# Side-chain changes in a minibinder designed against NapF

The target is the ferredoxin-type protein NapF from Alphaproteobacteria.

Target sequence: MSSAPKLTSRRAFFSGLRGLPADAGETHTPNIIRPPWSWGFEDHCTACGDCIPACPENIIKAGPDGHPEIDFAKGECTFCDACADACNEPVFDRSAPAPWHLDVSVSSKCFAENGVYCRSCGDVCPESAIRIIPQLGGRARVLIGDDLCTGCGACFSACPVDAISIKPATEIAHG

Starting binder sequence: GPYEYYFENPEQEELFYEFYEAIESNDLERAERVFEEFREKYRGYEPMLHMKYDLARFKRKYKRQ

Backbone model:
């Protein structure tokens, strides 16, 4: 790795979360996740579909309008850049520090939080970002460390009860 | 290089470049250790985010060997 990313302002973290409504507003498709580092999606994506077959993990699908969407039910992102390499438009901005801003959370369906032994999400997390903390009564609390989590989606398909939710971060307290 | 950084102090800068030296040397254990030290001391700082995703990519490539 011969070079480091260019340092930019801290506002760069939110460039990919813009919608026509303000930061408090949601779009009609608030759960759609675009390919990693596709910060120029809104201005430049032509829905050509070239990134879809390029993904070696096969997690990119065509949405209803032909624009690419990530489907973590099919696998995980390895941050390999194949989708960006396939794109002939200035959609992908690899100078940005983060590929996306995703909210990864655990719902009330979680086995571990309901007293059923389960470590599936923690076992597959490549970043060890998921902590499963014993609680009283044989239950556990599942915590996802957002400073370690990459948003790769490995935990999504590993969950036996679909308790993992991954969506664009529009509900985070703004810093 | 193609990257410009504003570092708060020399230690931050030294950790940042030690991290990339470890990746270039194919030294996963060192890269992970340096990243953890940087994260604990300088979490939320923009260079940490670049390191985080470069480490994630490196780990996937490393484990395929």
């Amino acid at each position: 790795m011969s070079s480091a990313p260019k340092l930019t302002s801290r506002r760069a973290f939110f460039s990919g979360l813009r919608g026509l409504p303000a930061d408090a507003g949601e779009t009609h498709t608030p759960n759609i996740i675009r390919p990693p580092w596709s910060w120029g999606f809104e201005d430049h994506c032509t829905a050509c579909g070239d990134c879809i077959p390029a993904c070696p993990e096969n997690i990119i699908k065509a949405g209803p309008d032909g624009h690419p969407e990530i489907d973590f039910a099919k696998g995980e992102c390895t941050f390999c850049d194949a989708c960006a390499d396939a794109c002939n438009e200035p959609v992908f901005d690899r100078s940005a520090p983060a590929p996306w801003h995703l909210d990864v959370s655990v719902s009330s369906k979680c086995f571990a939080e309901n007293g059923v032994y389960c470590r599936s999400c923690g076992d597959v997390c490549p970043e060890s970002a998921i902590r499963i903390i014993p609680q009283l009564g044989g239950r556990a609390r599942v915590l996802i460390g957002d400073d370690l989590c990459t948003g790769c989606g490995a935990c999504f398909s590993a969950c036996p009860v679909d308790a993992i939710s991954i969506k664009p971060a529009t509900e985070i307290a703004h810093g | 290089g193609p990257y410009e950084y504003y570092f708060e102090n020399p230690e931050q800068e030294e950790l940042f470049y030690e991290f990339y030296e470890a990746i270039e040397s194919n030294d996963l254990e060192r890269a992970e250790r340096v990243f953890e030290e940087f994260r604990e001391k300088y979490r939320g700082y923009e260079p940490m985010l670049h390191m985080k995703y470069d480490l994630a990519r490196f780990k996937r490539k490393y484990k395929r060997q």

All structures and binding effects described here are computed predictions, not measurements.

## 1. R43K

R43K ranks about level with the starting design, which remains the reference. R43, in a binder loop, forms a salt bridge with target D147. Lysine keeps the positive charge but only grazes D147, and the pose shifts. The bridge therefore seems dispensable, at least with lysine here.

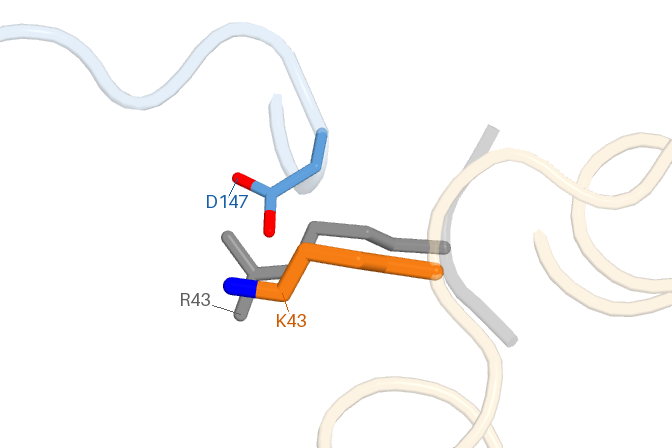
R43K beside target D147, with the old side chain gray, the new one orange and target residues blue. Dashes in these pictures mark polar contacts in a single prediction; only those that persist from model to model count as bonds in the text.

## 2. E4N, L49I and H50R

With E4N, L49I and H50R, predicted affinity rises, and this mutant becomes the reference. Binder loop position 4 has no steady contact before or after. In helix 3, I49 keeps leucine's packing on target P97 and adds A98. R50 also stays on P97, while its longer side chain hydrogen-bonds to the target backbone at R94 and S95. The pose shifts, bringing binder R60 to target P126 and E127. The added contacts plausibly help, but no single change can be credited.

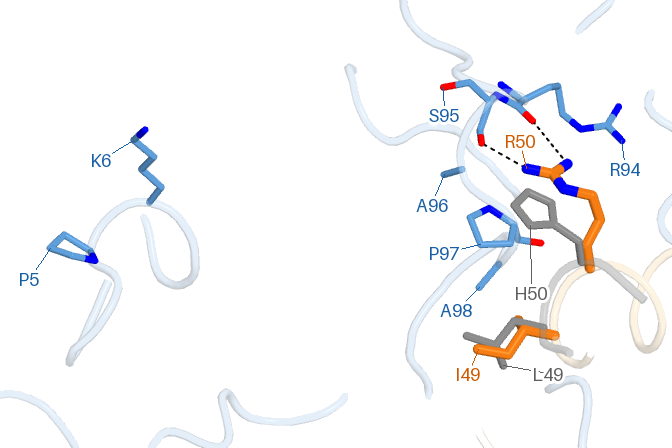
L49I and H50R near target R94, S95, P97 and A98.

## 3. R43N, R50K and Y53L

The combination of R43N, R50K and Y53L ranks far lower and is dropped. No reliable pose emerges. In the reference, binder R43 pairs with target D147, and R50 bonds to the target backbone. Y53, in helix 3, lies against target W37, F79, A98, P99 and T150 and hydrogen-bonds to the T150 backbone. Leucine lacks both the ring and the hydroxyl, making it a likely, though unisolated, cause.

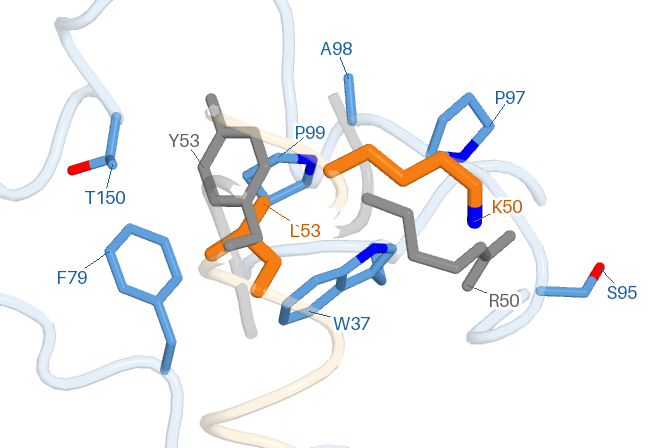
Y53L and R50K with target W37, F79, S95, P97 and T150.

## 4. E46K

Predicted binding is much weaker with E46K, and the reference stands. E46, in binder helix 3, packs on target P97. K46 is modelled at a different patch, forming a salt bridge with target E76 and touching T78 and C152. Reversing the charge may destabilize the original arrangement, and the new bridge evidently does not compensate.

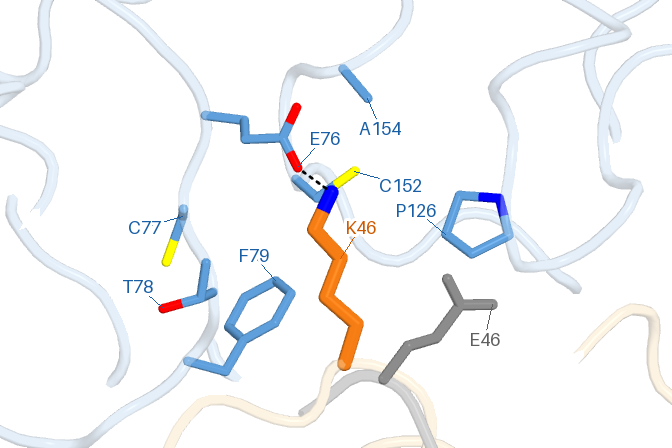
E46K near target E76, T78 and C152, with the old binder laid onto the new pose.

## 5. R43L and A56F

R43L with A56F is expected to be a much weaker binder and is not kept. Binder L43 touches target D147 but cannot form a salt bridge. In helix 3, A56 rests on target F79, whereas F56 also reaches T78, P126, E127 and C152. The pose shifts: binder Y53 leaves target A98, and R60 leaves P126 and E127. The bulky ring may displace the helix, although the lost charge could also contribute.

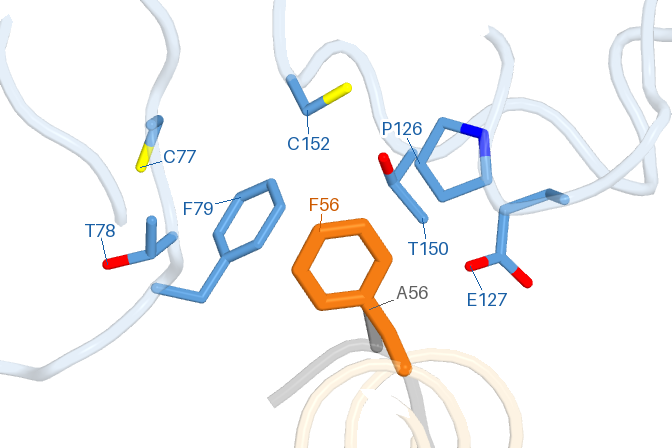
A56F among target T78, F79, P126, E127 and C152.

## 6. K52W and R60H

Predicted affinity falls sharply with K52W and R60H, so both are discarded. The mutant cannot be placed on the target with confidence. In the reference, binder K52 packs on target L148 and bonds to the backbone of D147 and C149, while R60 forms salt bridges with target E76 and E127. Bulky tryptophan and short, mostly neutral histidine are probably poor substitutes for these long cations, but their effects are not separated.

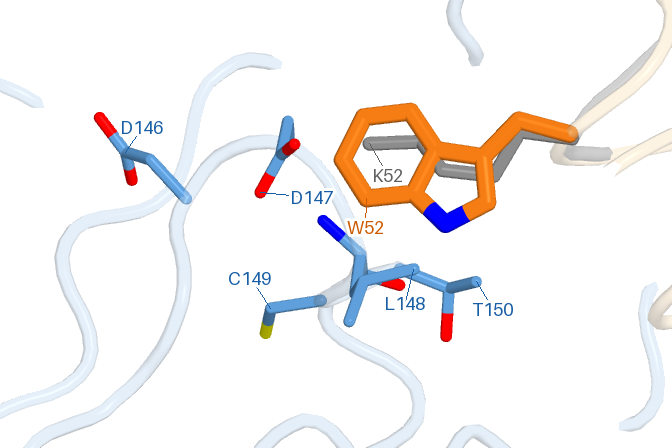
K52W near target D147, L148 and C149, with the mutant laid onto the earlier pose.

## 7. Q12M and Y17K

Together, Q12M and Y17K rank higher and are carried forward in a new reference. Both positions lie in binder helix 1, without steady target contact before or after. Binder R50 even loses its bond to target R94, and R60 its packing on P126. The contacts do not explain the gain.

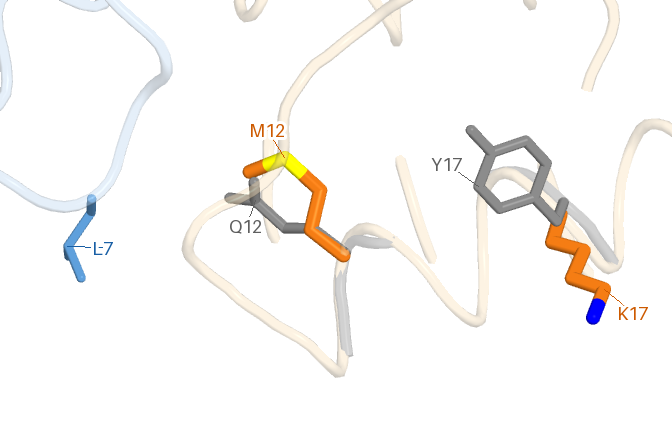
Q12M and Y17K with target L7, the old binder laid onto the new pose.

## 8. E46I and A56V

E46I and A56V give far weaker predicted binding, and neither is retained. Binder I46 still packs on target P97, and V56 touches E127 as well as F79. However, the pose shifts and binder R57 loses its hydrogen bond to the target F79 backbone. Crowding at position 56 would fit the A56F mutant too, but removing E46 is also a plausible cause.

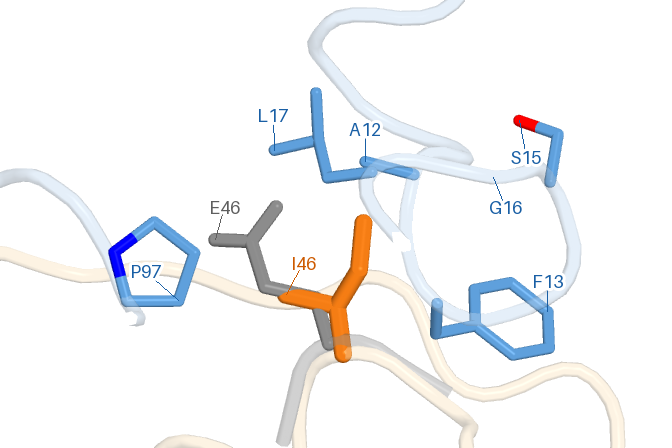
E46I near target F13 and P97.

## 9. R39G and Y45W

The mutant carrying R39G and Y45W ranks lower, leaving the reference in place. R39, in binder helix 2, forms a salt bridge with target D147 and packs on L148, while loop residue Y45 touches target T8. Neither replacement holds a steady contact. These losses could account for the decline, and glycine may also loosen the helix.

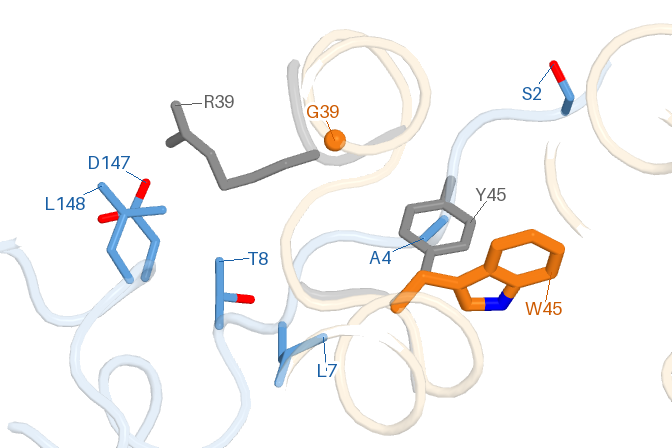
R39G and Y45W with target T8, D147 and L148.

## 10. E46K

On the current reference, E46K lowers predicted affinity and is set aside. This time binder K46 stays near target P97 but only brushes it. Binder K52 loses its bond to the target D147 backbone, while R50 gains bonds to the backbone of R94 and A96. As in mutant 4, new polar contacts do not appear to offset losing the glutamate.

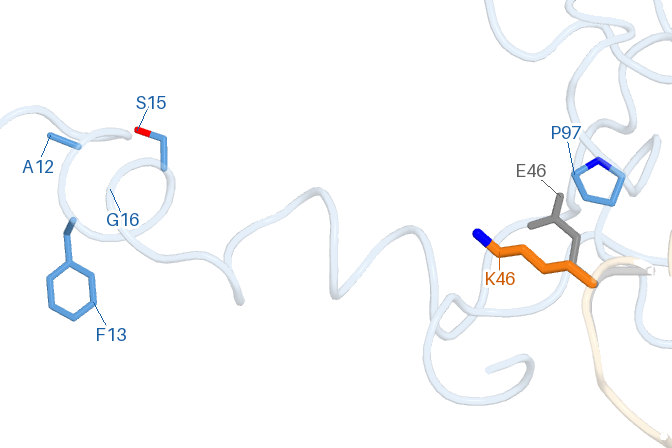
E46K beside target A12, F13 and P97.

## 11. E14R

E14R leaves predicted binding essentially unchanged and is not adopted. Neither side chain at this position in binder helix 1 steadily touches the target, which probably explains why the charge reversal is tolerated.

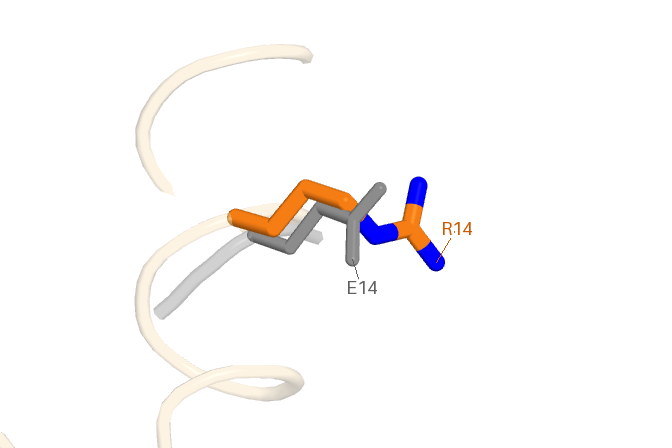
E14R, with no target residue close enough to be drawn.

## 12. N9G, E46A and P47D

With N9G, E46A and P47D, the design ranks far lower, and the reference is retained. Binder loop position 9 stays out of steady contact. A46 trades packing on target P97 for glancing contacts with R10, R11, A12 and P97. D47 skims target S9 and R10, where proline had no steady partner. The pose shifts, and binder K52 loses its bond to target D147. The result again suggests a preference for E46, though the other changes may contribute.

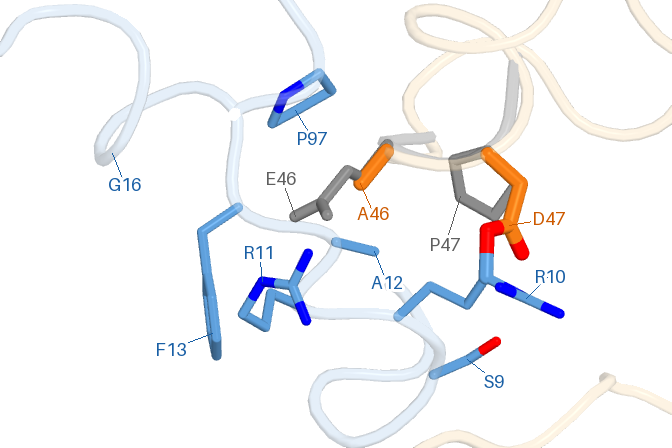
E46A and P47D near target S9, R10, R11, A12 and P97.

## 13. M48Y

M48Y is expected to be a stronger binder and becomes the reference. M48, in binder helix 3, only grazes target D147. Tyrosine packs against that residue and hydrogen-bonds to its backbone, and binder Y5 gains packing on target P5. A rigid ring tipped with a hydroxyl seems to suit this site better than flexible methionine.

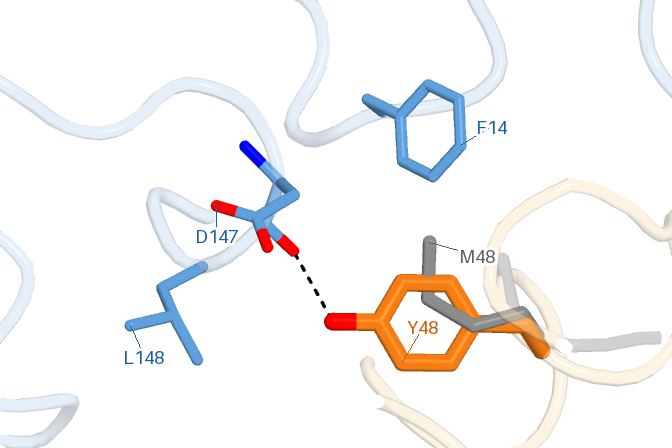
M48Y with target F14, D147 and L148.

## 14. R50Q

Predicted binding is weaker with R50Q, so arginine stays. Binder R50 bonds to the target S95 backbone and packs on P97, whereas Q50 loses the bond and scarcely reaches P97. Binder Y5 also leaves target P5. Arginine's reach and its charged hydrogen-bond donors probably suit this loop, consistent with mutant 2.

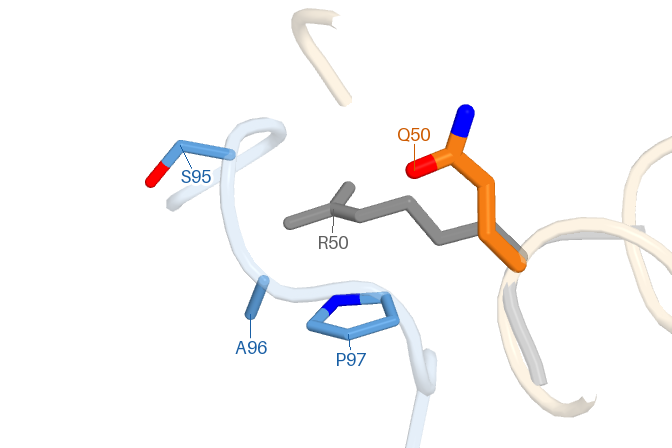
R50Q beside target S95, A96 and P97.

## 15. G44V

G44V makes no appreciable difference to predicted affinity, and the reference holds. G44, in a binder loop, forms a backbone-to-backbone hydrogen bond with target L7. V44 has no steady contact, and binder Y5 loses target P5. These contacts with the target's N-terminal segment thus appear to contribute little.

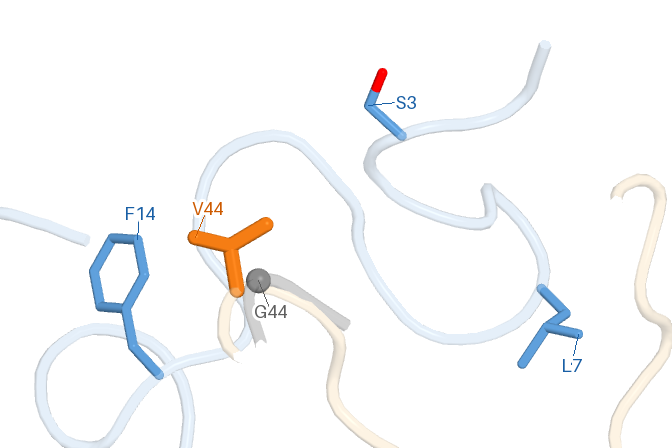
G44V near target S3, L7 and F14.

## 16. Y53L and K59T

Y53L paired with K59T ranks far lower and is not carried forward. No dependable pose is found. The changes remove binder Y53's ring from the target patch around W37 and F79, along with the lysine that bonds to the target P126 backbone and pairs with E127. The outcome echoes mutant 3 and implicates Y53, although Y53L is never tested alone.

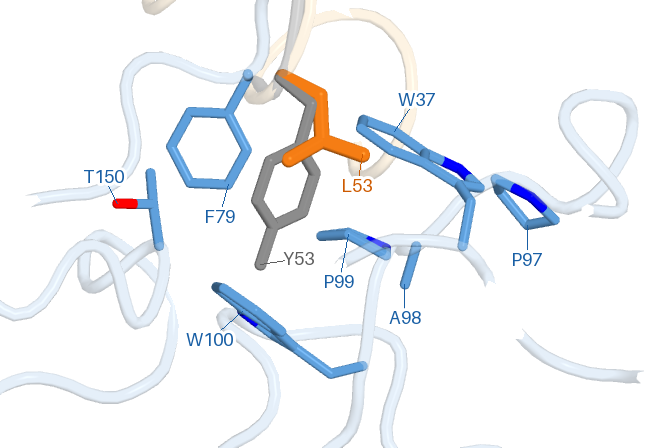
Y53L among target W37, F79, A98, P99 and T150, with the mutant laid onto the earlier pose.

## Final design and the target's preferences

The best design is mutant 13, which carries E4N, Q12M, Y17K, M48Y, L49I and H50R. It ranks far higher than the start, and its interface is predicted with confidence.

Final binder sequence: GPYNYYFENPEMEELFKEFYEAIESNDLERAERVFEEFREKYRGYEPYIRMKYDLARFKRKYKRQ

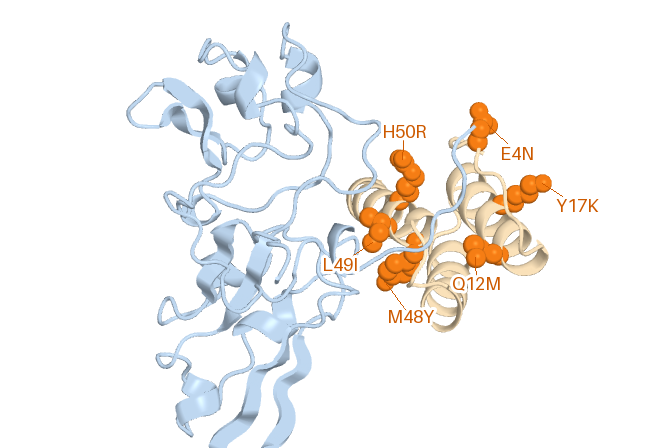
The final complex, with the target pale blue, the binder pale orange and side chains that differ from the start as orange spheres.

The predictions favor a binder whose helix 3 lies across the target's loops. At its center, they favor tyrosine at binder position 53, packing among target W37, F79, A98, P99 and T150. Beside it, a small alanine at 56 rests on target F79. Nonpolar I49 covers target L7, F13, P97 and A98, and tyrosine at 48 offers target D147 both packing and a backbone hydrogen bond.

Around this core, long cationic side chains meet the target's acids and exposed backbone. Binder R39 pairs with target D147, R57 with D81, K59 with E127 and R60 with E76, while R50 and K52 bond to the backbone of S95 and C149. The evidence is most direct for R50. Glutamate is favored at binder position 46, against target P5 and P97: every mutant replacing it ranks lower, although its contacts do not show why the acid matters.

The predictions argue against replacing E46 or shortening R50 to glutamine. Less certainly, because these changes come in combinations, they disfavor losing the ring at 53, enlarging 56, or removing the positive charges at 39, 52, 59 and 60. Binder positions 14 and 44 appear more tolerant, and 43 accepts lysine. Extra contacts are not enough in themselves, particularly when they come with a displaced pose.